# Nanobody variants against an MmcQ/YjbR family DNA-binding protein

The target, an MmcQ/YjbR family DNA-binding protein: MFRDDDPHLAIVRRHALALPDAQEKVSHGRPAFYTTKVFAYFGGSVRLGPGDFEQHDAAVMVLPDAADEPALRQDPRFWSPAYLGPSGWLGIDLVDLDETELGELLDASYRRTASARLIRRLDASDA

The starting nanobody, numbered sequentially along its chain: EVQLVESGGGLVQPGGSLRLSCAASGFTITDYYTYWVRQAPGKGLEWVSEIGGNGITLKYPQSVRGRFTISRDNAKNTLYLQMNSLRPEDTAVYYCAKESIPLGQPPDEGYKEVRGQGTLVTVSS

Predicted starting complex, target first:
């Protein structure tokens, strides 16, 4: 569940929608950011067991850089998202998350999901 | 047609053992969270064991930890529950279940499960 005026959502939108061709939709009751594939969700949950979920409403779920994944899984700020965790996704709460780190997480997830053409556009705009 | 069919229940004395089976059809058991729940007389459903899609992550509540073991045979598409050191408080109808959302899918807004019809386990002298 989310409010459209959530200040954490506003921060995620600013970073995610700055990426080339990134768009937003509501997917499974939460904001999702995508090009052809979703690279981020706002909010998420940890599945503790059948019917038992720990909600993380002010959070982001991303697919991390493959080289960083082992270290990030050891970082206590990250959690394994329900249903997506087995596919390599990680969640992190937005409270006290540095915006530079958020931008890096979103950039890494975008690079794991976007077309090569869009990644080249992203690289060119960074120059 | 999705079906889950439990078997192996019965009457057993305290300290005894039973193995429950759950034959699944209409879906591949490894694509979902699958688990066992039970309902004791006059009580609600209690989760008692779960196996994750990788087959390695096994979860148990404190009430059964060390006594119950979940397993599965992927080739037979079948889930098992080995119950040892049974106590009278383990008396219940046992159901196997799956969640409706497959692993690797985007998060869904709701929890839904499919359960079988159950098998009765009675632990009594």
């Amino acid at each position: 569940m989310f409010r459209d005026d959530d200040p954490h959502l506003a921060i995620v939108r600013r970073h995610a929608l700055a990426l080339p061709d990134a768009q937003e939709k509501v997917s499974h009751g939460r904001p999702a950011f995508y090009t052809t594939k979703v690279f981020a969700y706002f909010g998420g949950s940890v599945r503790l067991g059948p019917g038992d979920f720990e909600q993380h409403d002010a959070a982001v779920m991303v697919l991390p850089d493959a080289a960083d994944e082992p270290a990030l899984r050891q970082d206590p700020r990250f959690w394994s998202p329900a249903y997506l965790g087995p596919s390599g996704w990680l969640g992190i709460d937005l409270v006290d998350l540095d915006e530079t780190e958020l931008g890096e997480l979103l950039d890494a997830s975008y690079r794991r999901t976007a077309s090569a053409r869009l990644i080249r556009r992203l690289d060119a705009s960074d120059a | 047609e999705v079906q889950l069919v439990e078997s192996g229940g019965g009457l057993v004395q305290p300290g005894g053992s039973l193995r429950l089976s759950c034959a699944a059809s209409g879906f591949t058991i490894t694509d979902y969270y699958t688990y066992w729940v039970r309902q004791a007389p006059g009580k609600g459903l209690e989760w008692v064991s779960e196996i994750g899609g990788n087959g390695i992550t096994l979860k148990y509540p404190q009430s059964v930890r060390g006594r119950f073991t979940i397993s599965r045979d992927n080739a037979k598409n079948t889930l098992y529950l080995q119950m040892n050191s049974l106590r009278p408080e383990d008396t219940a109808v046992y159901y196997c279940a799956k969640e409706s959302i497959p692993l690797g899918q985007p998060p869904d807004e709701g929890y839904k499960e499919v359960r079988g019809q159950g098998t009765l386990v009675t632990v009594s002298s």

All structures and shifts in binding were predicted by computer, not measured.

## 1. Y33->W, K59->N, D108->N

The nanobody mutant Y33->W, K59->N, D108->N ranked far worse than the starting template. Y33 in CDR1 had rested against target R47 and Y83, while K59 and D108 had only grazed the target. The mutant could not be placed reliably, so crowding by the larger tryptophan was only one possible cause.

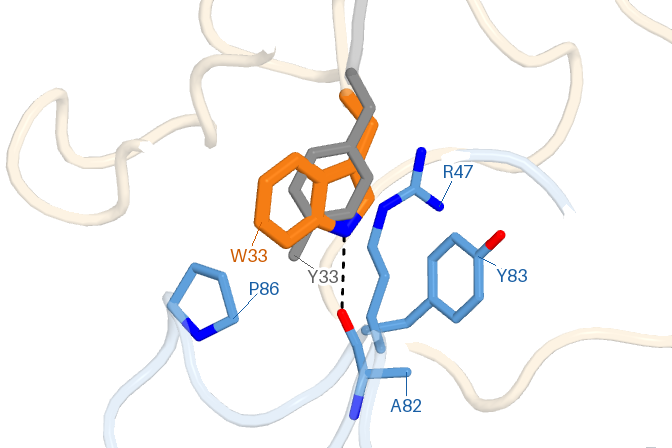
Y33->W is shown with the old side chain gray, the new one orange, and target R47, A82, Y83 and P86 blue. Each close-up shows one of several predicted models, with close polar atoms joined by dashes; only those that persist from model to model count as bonds in the text.

## 2. Y35->H, Y111->R

Y35->H with Y111->R came out level in the prediction, and the template was kept. Histidine preserved the CDR1 contact with target P50. In CDR3, arginine gave up packing against target G51 and F53 and brought a positive charge near target R47. Gains elsewhere, including a hydrogen bond from binder Y33 to the target Y83 backbone, may have compensated.

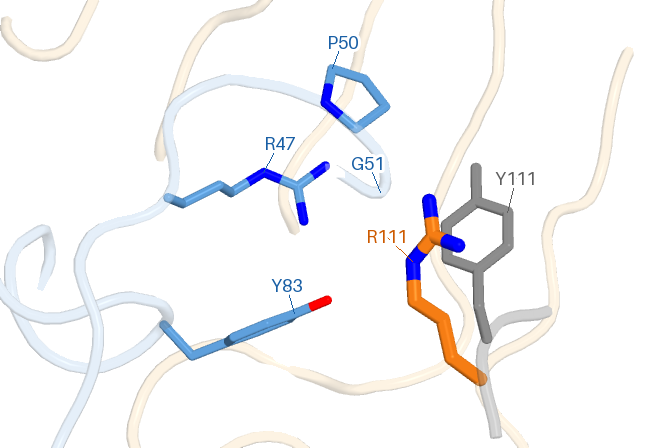
Y111->R is shown near target R47, P50, G51 and Y83, with the old binder laid onto the new pose.

## 3. K59->E, I101->M, G104->Q

Predicted affinity was lower with K59->E, I101->M and G104->Q. In the template's CDR3, I101 had leaned on target Y83, and G104 had hydrogen-bonded to it, backbone to backbone. Glycine allows conformations that glutamine disfavors, but the mutant's uncertain placement left the cause unresolved.

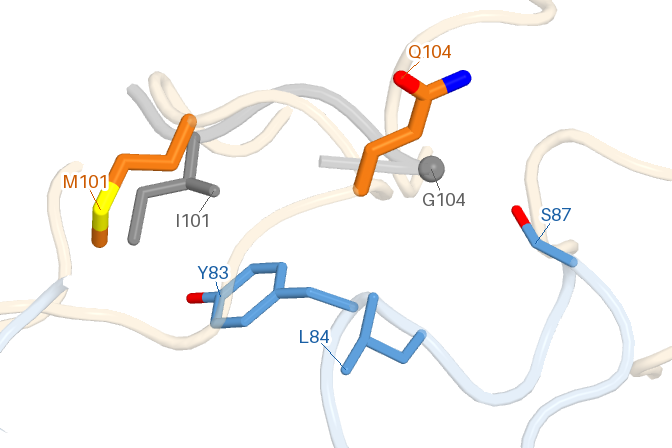
G104->Q and I101->M appear with target Y83, L84 and S87.

## 4. E99->Y

On its own, E99->Y in CDR3 came out far behind in the prediction. The glutamate had formed a salt bridge with target R47 and a hydrogen bond with target Y83, packing against both. No dependable pose emerged, but a bulky, neutral ring was probably a poor substitute for a charge that complemented the arginine.

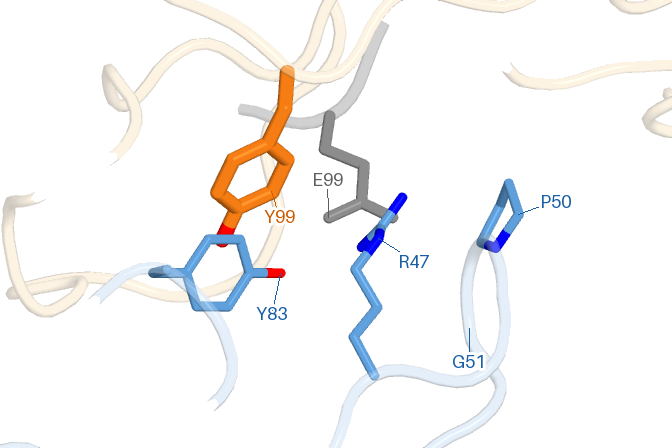
E99->Y appears with target R47, P50, G51 and Y83.

## 5. G52->D

G52->D in CDR2 ranked better and became the template. Glycine had made no lasting contact, whereas aspartate reached P86 in a target helix. Proline has no charge to pair with, so added packing was the likelier benefit. Binder Y33 also gained a hydrogen bond to the target Y83 backbone, although binder Y111 lost touch with target F53.

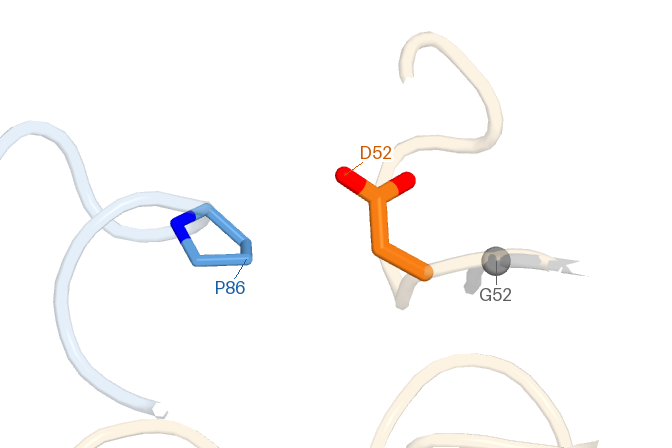
G52->D is shown beside target P86.

## 6. D52->F, P107->S, D108->P

Combining D52->F, P107->S and D108->P raised predicted affinity, and all three were carried forward. Phenylalanine kept the contact with target P86, offering an aromatic face suited to proline's ring. In CDR3, S107 stayed against target Y83 and added a hydrogen bond to target S45. P108 traded a hydrogen bond with target H28 for packing against Y83. No change could be credited alone.

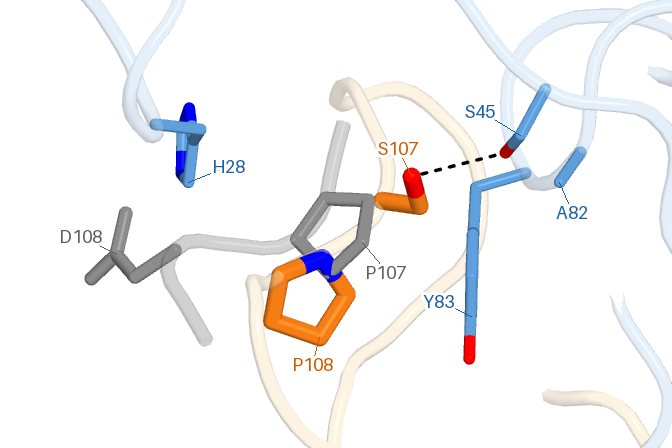
P107->S and D108->P appear with target H28, S45, A82 and Y83.

## 7. F52->L, P106->L

The mutant carrying F52->L and P106->L was expected to be a far weaker binder than the template. L52 no longer held target P86. In CDR3, L106 retained proline's contacts with target H28, Y41 and L84 and added a backbone hydrogen bond to H28. However, its neighbors S107 and P108 lost their bond to target S45 and packing against target Y83, respectively. Both the missing aromatic ring and a less rigid loop may have mattered.

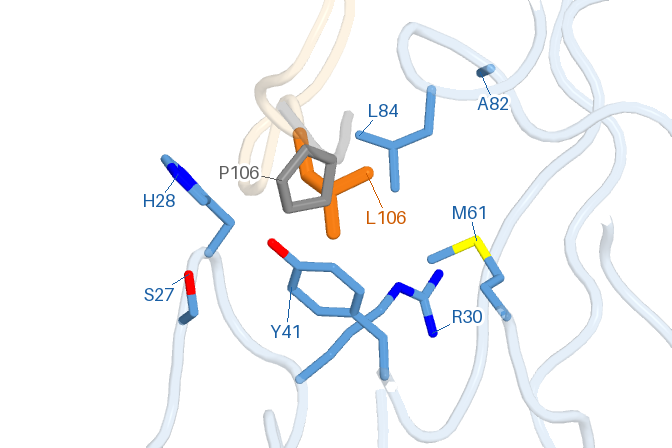
P106->L is shown among target residues including H28, R30, Y41 and L84.

## 8. E99->D, S107->D

With E99->D and S107->D, the design came out ahead in the prediction and became the template. The shorter D99 stopped packing against target R47 but kept that salt bridge and the hydrogen bond to target Y83. D107 preserved the bond to target S45 and added a salt bridge with target R30. This new charge pair plausibly helped, though the change was never tested alone.

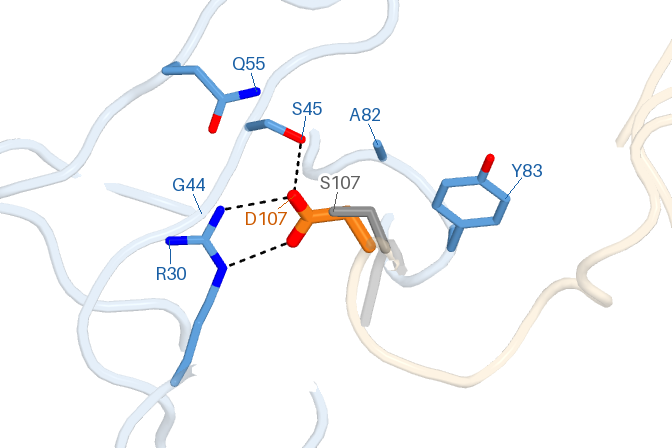
S107->D is shown among target residues including R30, S45, Q55 and Y83.

## 9. Y111->F

Y111->F left predicted affinity about the same, so the template kept tyrosine. Either ring lay against target P50, G51 and F53, suggesting that the hydroxyl contributed little in this template.

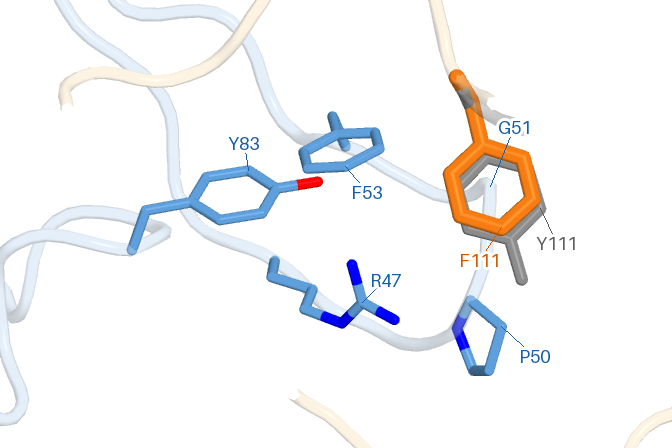
Y111->F appears with target R47, P50, G51, F53 and Y83.

## 10. Y35->L, P108->I, Y111->V

Together, Y35->L, P108->I and Y111->V ranked worse. L35 still met target P50, while I108 touched target H28 in place of Y83. The small V111 lost target P50, G51 and F53 and merely brushed Y83. Losing the ring's broad surface was a reasonable explanation, but the other changes could have contributed.

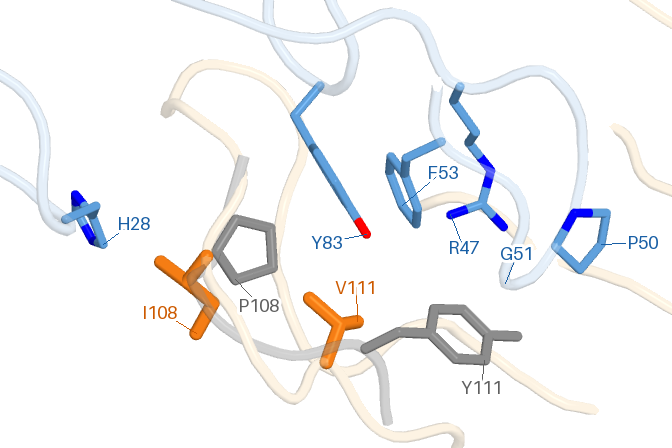
Y111->V and P108->I appear with target H28, R47, P50, G51, F53 and Y83.

## 11. Y33->V

Predicted affinity was far lower after Y33->V. Valine still touched target R47 and Y83 but lacked tyrosine's hydrogen bond to the Y83 backbone. Binder E50 and L103 also lost their packing against target P50 and P86, respectively. The site seemed to need tyrosine's reach, its hydroxyl or both.

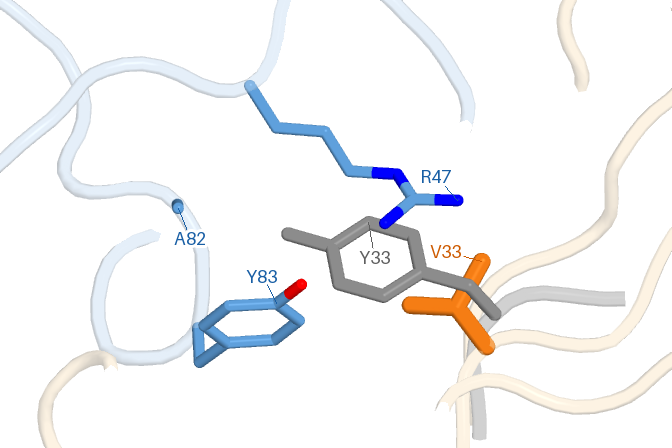
Y33->V is shown beside target R47, A82 and Y83.

## 12. Y33->A, G104->R, Y111->K

The mutant with Y33->A, G104->R and Y111->K fell far behind the template in the prediction. It removed the rings facing target R47 and Y83 and the P50, G51 and F53 patch, along with the glycine bonded to Y83. Its binding position was too uncertain to reveal new contacts, though the cost of Y33->V made alanine a suspect.

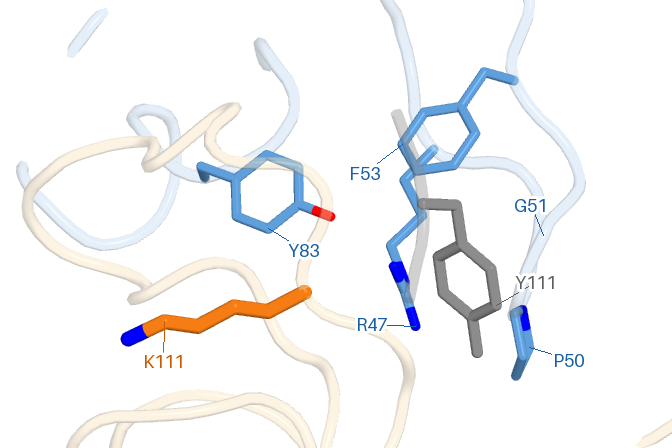
Y111->K is shown near target R47, P50, G51, F53 and Y83, with the mutant laid onto the template's pose.

## 13. P108->H

P108->H was expected to give a stronger binder and was carried forward. Proline had rested against target Y83, whereas histidine hydrogen-bonded to target S45 and packed against target F53. A polar aromatic ring apparently suited these strand residues. Elsewhere, binder Y33 moved its hydrogen bond from the backbone of target Y83 to that of A82, and the backbone of binder P106 bonded to target R30.

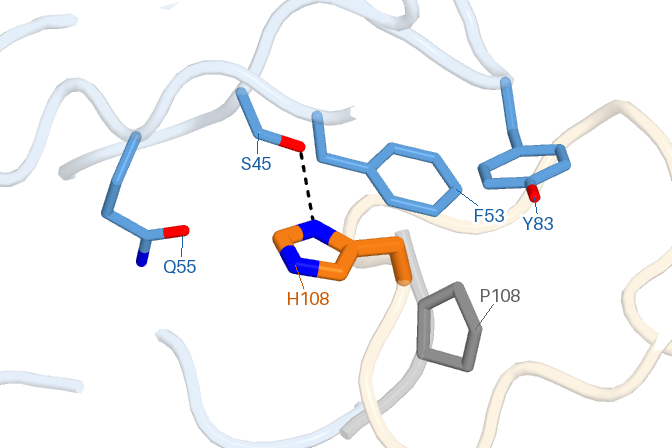
P108->H appears with target S45, F53, Q55 and Y83.

## 14. P106->L, Y111->L

Pairing P106->L with Y111->L ranked far worse than the template. L106 touched target Y41 and L84 but lost the H28 contact and the backbone bond to R30. L111 settled against target Y83, giving up packing with G51 and F53 and a hydrogen bond to the G51 backbone. Both mutants containing P106->L fared badly, hinting that proline shaped CDR3, although neither isolated it.

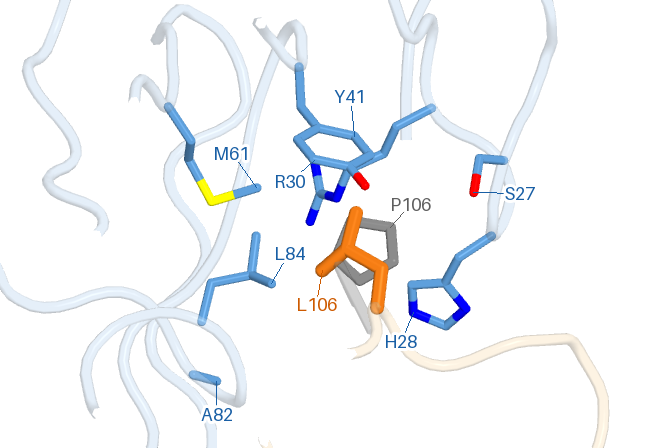
P106->L is shown among target residues including H28, R30, Y41 and L84.

## 15. F52->L, D99->F, Y111->V

F52->L, D99->F and Y111->V gave a far lower predicted affinity. They removed the ring against target P86, the acid paired with target R47, and the ring against target G51 and F53. No trustworthy pose was found, but losing the charge at 99 echoed E99->Y.

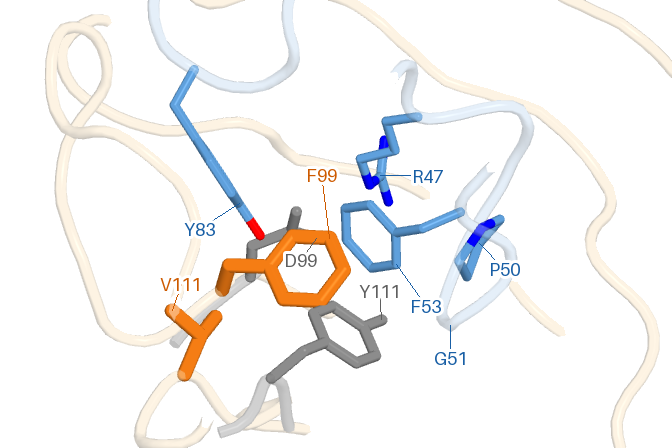
D99->F and Y111->V appear with target R47, P50, G51, F53 and Y83.

## The resulting design and the target's preferences

Mutant 13 was the best overall and ranked far better than the start. It carried G52->F, E99->D, P107->D and D108->H, and its interface was predicted with confidence.

Its sequence: EVQLVESGGGLVQPGGSLRLSCAASGFTITDYYTYWVRQAPGKGLEWVSEIFGNGITLKYPQSVRGRFTISRDNAKNTLYLQMNSLRPEDTAVYYCAKDSIPLGQPDHEGYKEVRGQGTLVTVSS

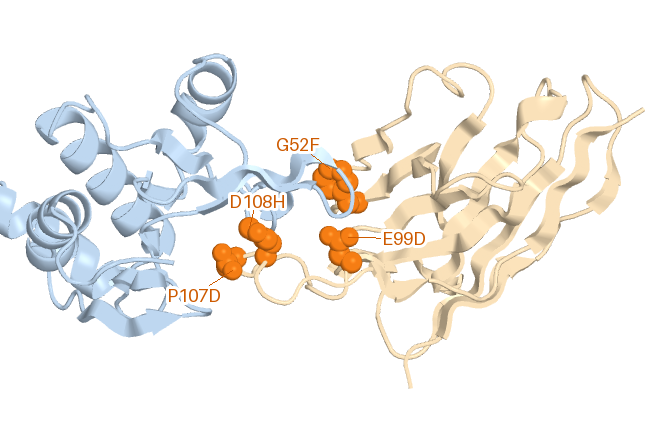
The final complex is shown with the target pale blue, the binder pale orange, and side chains that differ from the start as orange spheres.

The predictions favored acids facing the target's arginines: binder E50 and D99 at R47, and binder D107 at R30. They also favored surrounding target Y83 with binder Y33, D99, I101 and L103, while G104 bonded to its backbone.

Around this center, the better-ranked designs used rings. Binder F52 lay against target P86, P106 against target H28 and Y41, and the polar H108 against target S45 and F53. An aromatic residue at binder 111 covered target G51 and F53, with phenylalanine matching tyrosine where tested.

The clearest changes to avoid were shrinking binder Y33 and replacing the acid at 99 with an aromatic residue. Leucine at 52 or 106, larger residues at 104, and aliphatic residues at 111 were also disfavored, but were only seen alongside other changes.